Biochemist: What surface does the binder cover? The target is an iron-sulfur cluster assembly accessory protein from a Nitrospirota bacterium.

Target sequence: MLKISEVAAEKAKEILKAEGKEGWGLRIFIHGSGCCGPSYGMDIDEKAAEGDQTVETNGLKVFCDSEAFASLTDKEMDFIKTEQGEGFVINNVGGTAPSCGSGCSGCED

Starting sequence of the 86-residue minibinder: SPSSFLIEELIDDDIRVVAYGTKRNLNLSYTLKDGTTFLQLFNPSEAEKAYEKRKKIAEKLSGKERKISEVFVKGFEEFIKLLRNN

This is the structural model for those sequences.
Amino acid sequence: MLKISEVAAEKAKEILKAEGKEGWGLRIFIHGSGCCGPSYGMDIDEKAAEGDQTVETNGLKVFCDSEAFASLTDKEMDFIKTEQGEGFVINNVGGTAPSCGSGCSGCED
Amino acid sequence: SPSSFLIEELIDDDIRVVAYGTKRNLNLSYTLKDGTTFLQLFNPSEAEKAYEKRKKIAEKLSGKERKISEVFVKGFEEFIKLLRNN
């Protein structure tokens, strides 16, 4: 299942609280995929949809459909700073952490 | 009028950049070749202030970072337009 850091969970709860939506959760979904794997998106949702998997950790509820849940099984979510600002990052557990994707010389690929 | 929008761009055949908005929020993201995804989520109440900050960030960046940030600016413009049409 998706591993969620304490910092990421706290930031997500702050977002929900700022909108008066305490008790809601995050939805993580796949909005596309390329040759290098899926692209994830994020939304706010009050409750799980039919067929969803729900992960609850560090006081945060996360809703995923079965495809997203399977894709996220070996991933972790954290909260980082980049040149684009602060945000969430989803990456492989214990693997490469994207520090700031744009700050490392840019076009090395 | 539309109830949502999606902007998707591939930068340098390398980074997939997305701006996705509904009346509930704006989702900004980019995805690297290894599948690592960076995401930001913005509420309607933050929209105009965050948009102005995003424009200032974009002005200071160059290269790939600038291109990513410009997609995010377009995302904010469409989000604010969406919110005003309701």
């Amino acid at each position: 299942m998706l591993k969620i850091s304490e910092v990421a969970a706290e930031k997500a709860k702050e977002i929900l609280k700022a909108e008066g939506k305490e008790g809601w959760g995050l939805r993580i979904f796949i909005h596309g995929s390329g040759c290098c794997g899926p692209s994830y998106g994020m939304d706010i949702d009050e409750k799980a949809a039919e067929g969803d998997q729900t992960v609850e950790t560090n006081g945060l509820k996360v809703f995923c459909d079965s495809e997203a849940f399977a894709s996220l099984t070996d991933k972790e979510m954290d909260f980082i700073k980049t040149e684009q600002g602060e945000g969430f990052v989803i990456n492989n557990v214990g693997g490469t952490a994207p520090s700031c994707g744009s700050g490392c010389s840019g076009c090395e690929d | 009028s539309p109830s949502s929008f999606l902007i998707e761009e591939l930068i340098d055949d390398d980074i997939r950049v997305v701006a996705y908005g509904t009346k509930r929020n704006l989702n900004l993201s980019y995805t690297l070749k290894d599948g690592t995804t960076f995401l930001q989520l913005f509420n309607p109440s933050e929209a105009e202030k965050a948009y102005e900050k995003r424009k200032k960030i974009a002005e200071k960046l160059s290269g790939k970072e600038r291109k990513i940030s410009e997609v995010f600016v377009k995302g904010f413009e469409e989000f604010i337009k969406l919110l005003r049409n309701n």

Structural biologist: It covers the target's strands around Met42 and Phe88, the Gln84 loop and a helix bearing Glu19. The binder's fourth strand pairs with the backbone of target Phe88 and Ile90, while its helices meet that loop. All structures and binding outcomes here are computed, with no measured affinities behind them.

Biochemist: Is binding better after the binder mutations L39Y, N43M and F72Y?

Structural biologist: No, it's predicted to be worse. Tyr39 adds a backbone hydrogen bond to target Tyr40, Met43 trades its hydrogen bond with target Glu19 for packing, and Tyr72 still touches target Gln84. Binder Phe38 loses target Glu86 and Gly87, but no single mutation can be blamed.

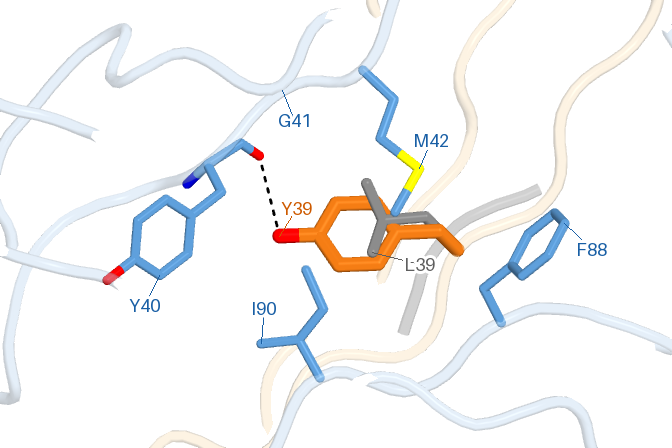
L39Y near target Tyr40, Met42 and Phe88, with the old side chain gray, the new one orange and target residues blue. Only one of the repeated predictions is pictured each time, with dashes for its possible hydrogen bonds; only those that persist from model to model count as bonds in the text.

Biochemist: Does K64R make the association less stable?

Structural biologist: No, predicted stability is about the same. Neither positive side chain holds a steady target contact from this spot in the second helix. We keep the starting design as the parent sequence, our best so far.

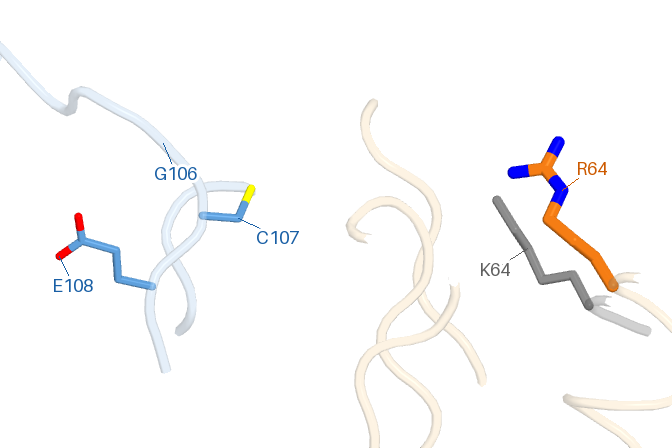
K64R with target Gly106, Cys107 and Glu108.

Biochemist: Is I57L an improvement?

Structural biologist: Yes, a predicted improvement. In the first helix, Ile57 only grazes target Glu83 and Gln84, whereas leucine packs against Gln84. Branching farther from the backbone probably suits that reach. This mutant becomes the parent sequence.

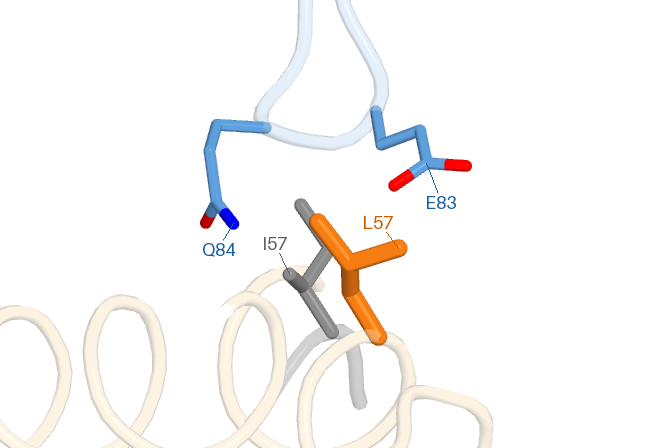
I57L beside target Glu83 and Gln84.

Biochemist: What would you expect T37E to do to binding strength?

Structural biologist: Probably nothing. Glutamate adds packing on target Ser39 and Tyr40 and a hydrogen bond to the latter's backbone. The strand pairing with target Ile90 persists and may be what matters here. Thr37 stays.

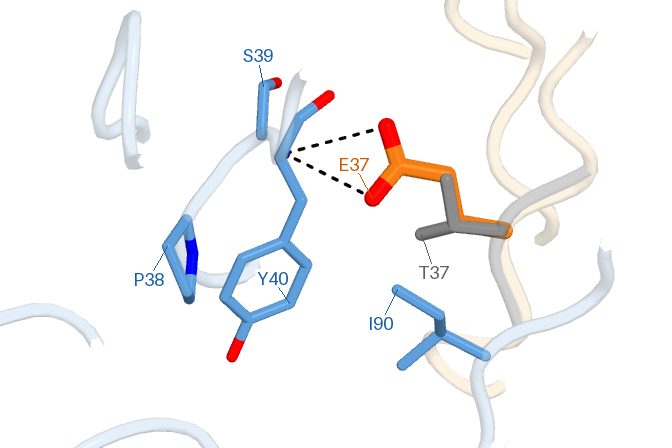
T37E near target Ser39, Tyr40 and Ile90.

Biochemist: Is binding better with R24Y, Y30F and L39Q?

Structural biologist: It's far worse in the prediction, and the pose shifts. Tyr24 packs on target Asp43 but cannot form arginine's salt bridge, and Phe30 loses a faint contact with the target loop. Polar Gln39 keeps target Met42 but gives up leucine's packing on Tyr40, Gly41 and Ile90. Any of these could contribute.

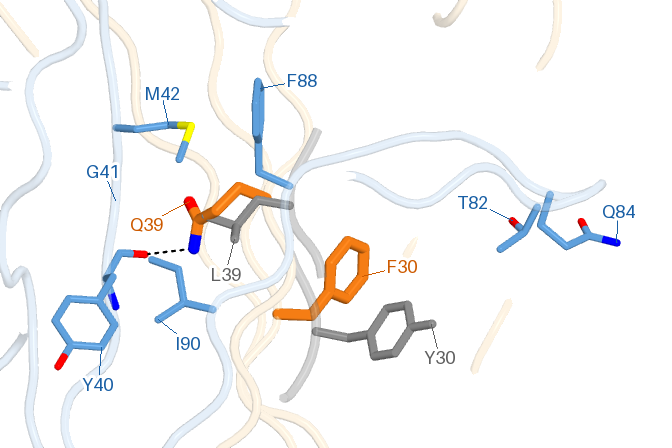
L39Q and Y30F with target Met42, Gln84 and Ile90.

Biochemist: Do Y30W, R54N and F72N destabilize the complex?

Structural biologist: Yes, the modelled association is much less stable. None of the new residues holds a target contact. Arg54's hydrogen bonds and Phe72's packing, all with target Gln84, disappear, so a loosened grip on that loop is a plausible cause.

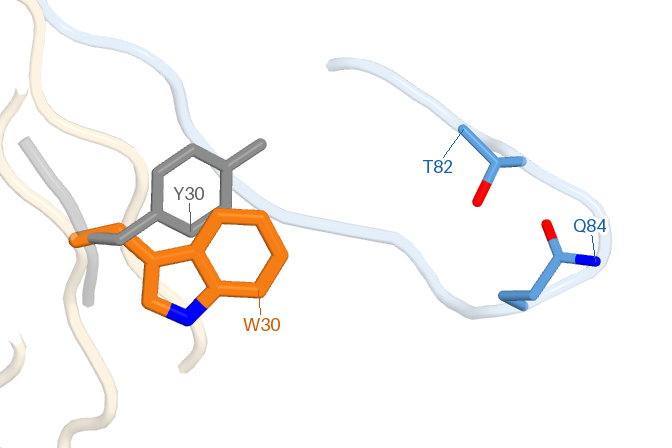
Y30W with target Thr82 and Gln84.

Biochemist: Does the R16Y, Q40H, I68L mutant improve binding?

Structural biologist: No, a large predicted regression, with a shifted pose. Tyr16 packs on target Ser39 but loses arginine's hydrogen bonds to Gly37, Pro38 and Ser39. His40 retains the bond to target Glu86's backbone but not Gln84's. Leu68 still touches target Gln84; the individual effects are inseparable here.

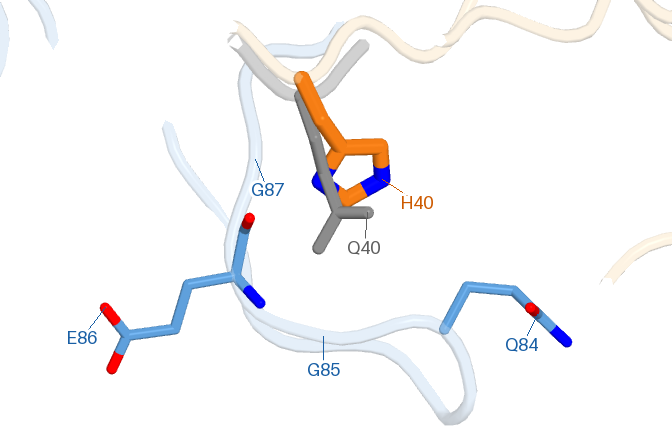
Q40H beside target Gln84 through Gly87.

Biochemist: What should L57I, L61D and E65S do to binding?

Structural biologist: Probably weaken it greatly. All three positions lose touch with the target's Glu83–Gln84 stretch, including Glu65's hydrogen bonds to Gln84. Returning to Ile57 undoes the earlier gain, and Asp61 may also be unwelcome near the acidic target Glu83.

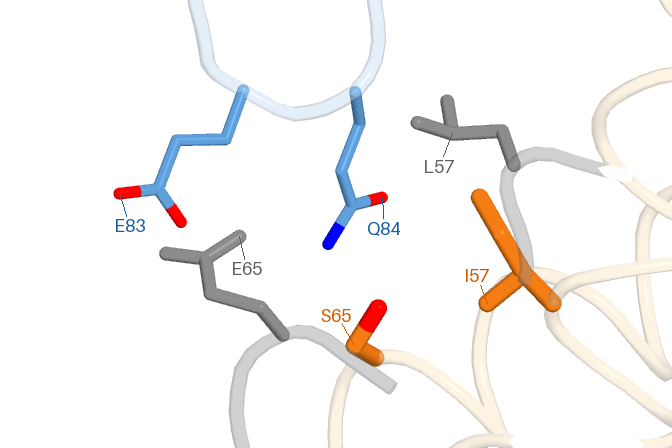
E65S and L57I with target Glu83 and Gln84.

Biochemist: Is binding better after V18L, T37V and R54E?

Structural biologist: Not better; it's predicted to be about unchanged. Leu18 still packs on target His31, and Val37 keeps the strand pairing while adding target Tyr40. Glu54 loses arginine's hydrogen bonds to target Gln84, so those seem dispensable unless the other mutations compensate. The parent sequence stands.

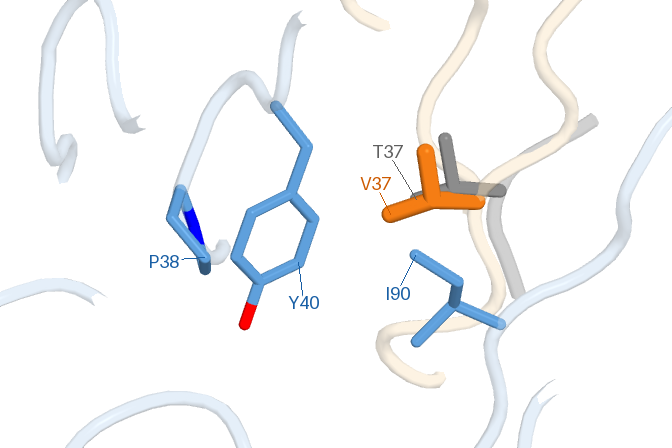
T37V near target Pro38, Tyr40 and Ile90.

Biochemist: Does I68L alone make the association less stable?

Structural biologist: Yes, far less stable in the model. This second-helix position loses its packing on target Gln84, the pose shifts, and binder Arg24's salt bridge to target Asp43 breaks. The two side chains are isomers, so shape is the likely issue. This mutation might also explain the earlier mutant containing it.

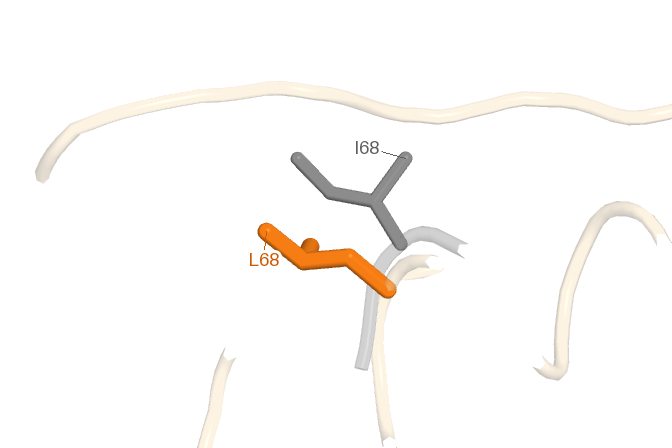
I68L, with the old binder laid onto the new pose and no target residue close enough to draw.

Biochemist: Is L61Q an improvement?

Structural biologist: No, predicted binding is neither better nor worse. Both residues only brush target Glu83 and Gln84, so this loop position apparently tolerates a neutral polar group. Leu61 remains.

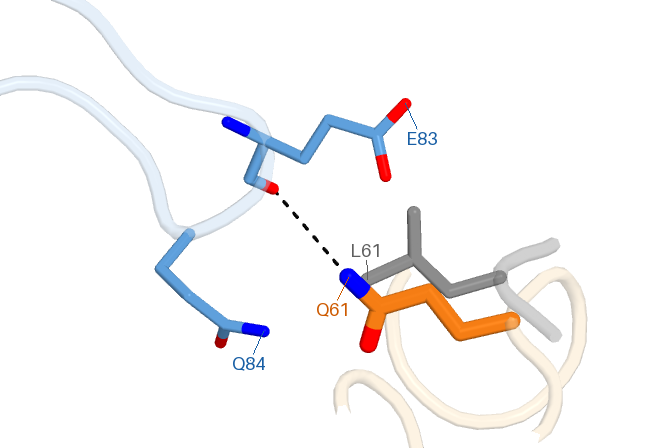
L61Q near target Glu83 and Gln84.

Biochemist: What do you expect from D34Q, L39V and I68V?

Structural biologist: Probably weaker binding. Gln34, like aspartate, hardly reaches target Asn92, and Val68 still packs on target Gln84. The shorter Val39 keeps target Met42 but loses Tyr40, Gly41 and Ile90. Underfilling that patch is one possible cause.

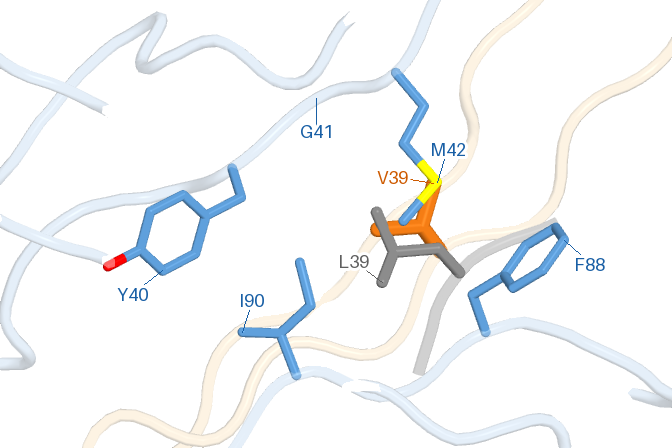
L39V with target Tyr40, Met42 and Ile90.

Biochemist: Is binding better after E65R?

Structural biologist: No, it's predicted to be much the same. Arginine removes the like-charge pairing with target Glu83 and reaches target Cys100. It loses one hydrogen bond to target Gln84 but keeps the backbone one. These effects may cancel, and Glu65 stays.

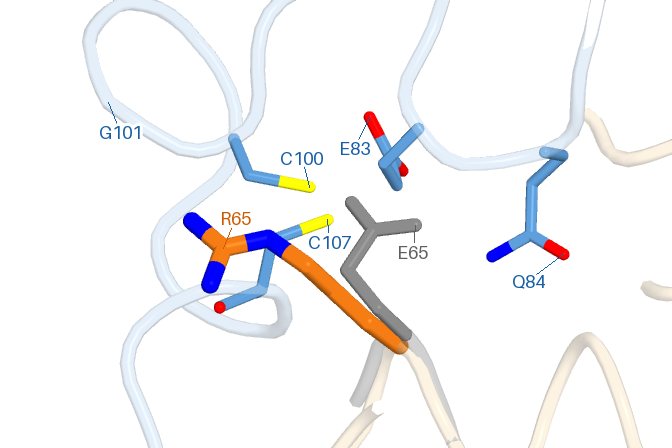
E65R near target Glu83, Gln84 and Cys100, with the old binder laid onto the new pose.

Biochemist: Do L6R, L41M and N43F make the association less stable?

Structural biologist: No, it is predicted to become more stable. Where Leu6 grazed target His31, arginine packs against it and hydrogen-bonds to His31 and Ser39. Met41 exchanges target Ile44 for Ile15 and Met42. Phe43 replaces a hydrogen bond to target Glu19 with packing on Ile15, Glu19 and Ile44. Covering that largely nonpolar patch may help, though methionine at 43 made the same contacts in a poorer mutant. All three mutations enter the parent sequence and share the credit.

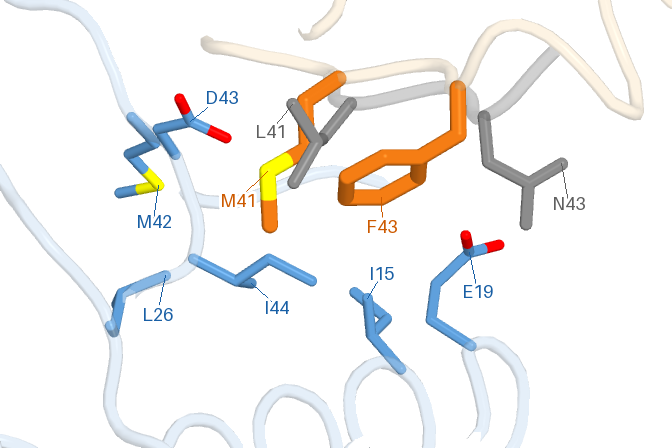
L41M and N43F with target Ile15, Glu19, Met42 and Ile44.

Biochemist: Is the R6K, L39M, L57M mutant an improvement?

Structural biologist: No, a large computed regression. Lys6, lacking arginine's broad hydrogen-bonding group, loses target His31 and Ser39. Met39 keeps leucine's contacts and adds target Ile90, while Met57 still packs on target Gln84. Position 6 shows the clearest loss, though the flexible methionines could also cost something.

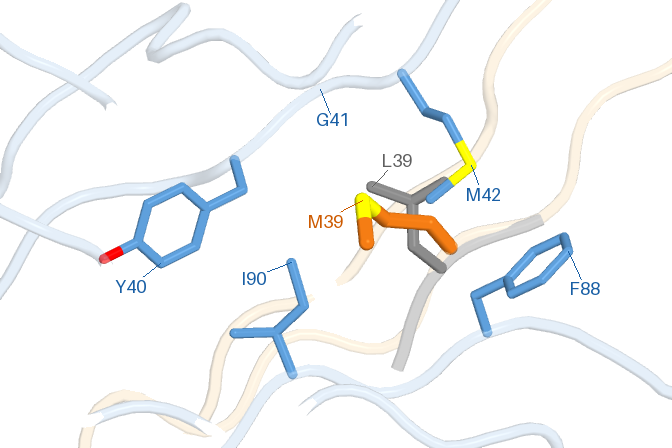
L39M among target Tyr40, Met42 and Ile90.

Biochemist: What would S45K do to binding strength?

Structural biologist: Probably nothing. Serine in the first helix scarcely meets target Glu19; lysine forms a salt bridge with it and hydrogen-bonds to target Ala18's backbone. Water may compete for these bonds, but the contacts leave the result unexplained. Ser45 stays.

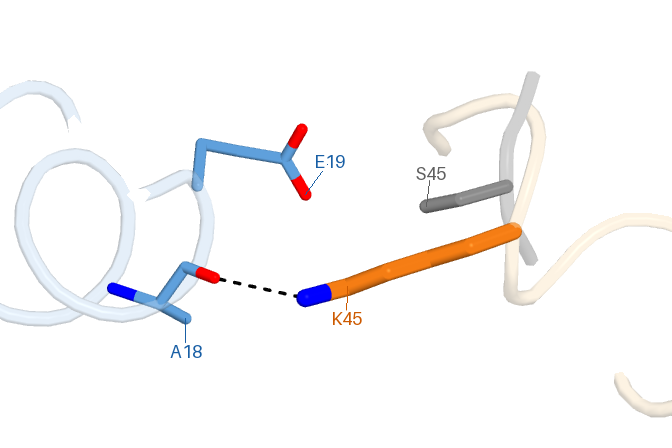
S45K beside target Ala18 and Glu19.

Biochemist: Is binding better after L39M, F43A and L57G?

Structural biologist: It's predicted to be far worse. Met39 trades target Gly41 for Ile90. Ala43 is too small to cover target Ile15 and Ile44, and Gly57 loses target Gln84 and may destabilize its own helix. Lost packing is a likely contributor.

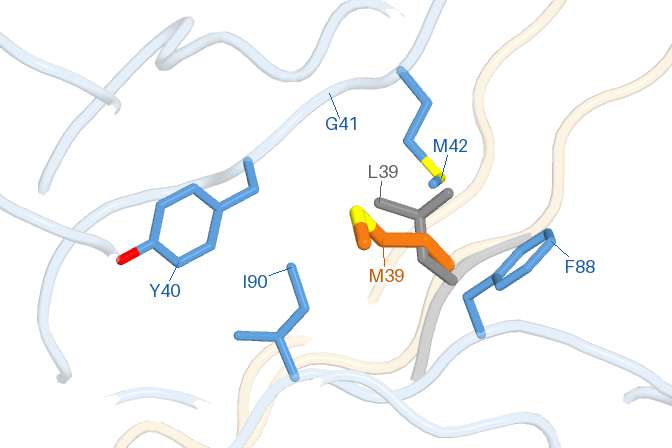
L39M with target Tyr40, Gly41, Met42 and Ile90.

Biochemist: Which design comes out best overall?

Structural biologist: The one carrying I57L, L6R, L41M and N43F. It is predicted to bind better than the start, with a confidently modelled interface.

Final sequence: SPSSFRIEELIDDDIRVVAYGTKRNLNLSYTLKDGTTFLQMFFPSEAEKAYEKRKKLAEKLSGKERKISEVFVKGFEEFIKLLRNN

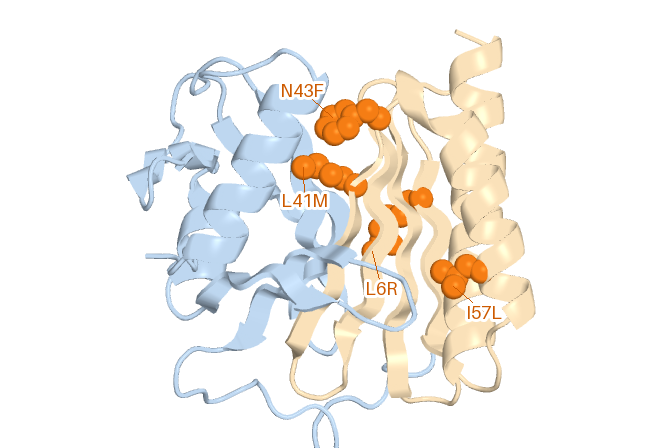
The whole final complex, with the target pale blue, the binder pale orange and side chains that differ from the start as orange spheres.

Biochemist: So what does this target want from a binder?

Structural biologist: The predictions favor a strand paired with target Phe88 and Ile90, with binder Leu39 on target Met42 and binder Phe38 against the target loop. Every mutant replacing Leu39 fares worse, though each carries other mutations. Around target Gln84, they favor close-fitting hydrophobic side chains, Leu57 and Ile68, the two preferences that single mutations establish.

They also favor, as a set, binder Met41 and Phe43 over target Ile15 and binder Arg6 bonding to target His31 and Ser39. Binder Arg16, Arg24, Gln40 and Phe72 look worth keeping, on less direct evidence. Avoid leucine at 68 and stripping away the side chains around target Gln84, and expect little from extra polar contacts at binder positions 37 and 45.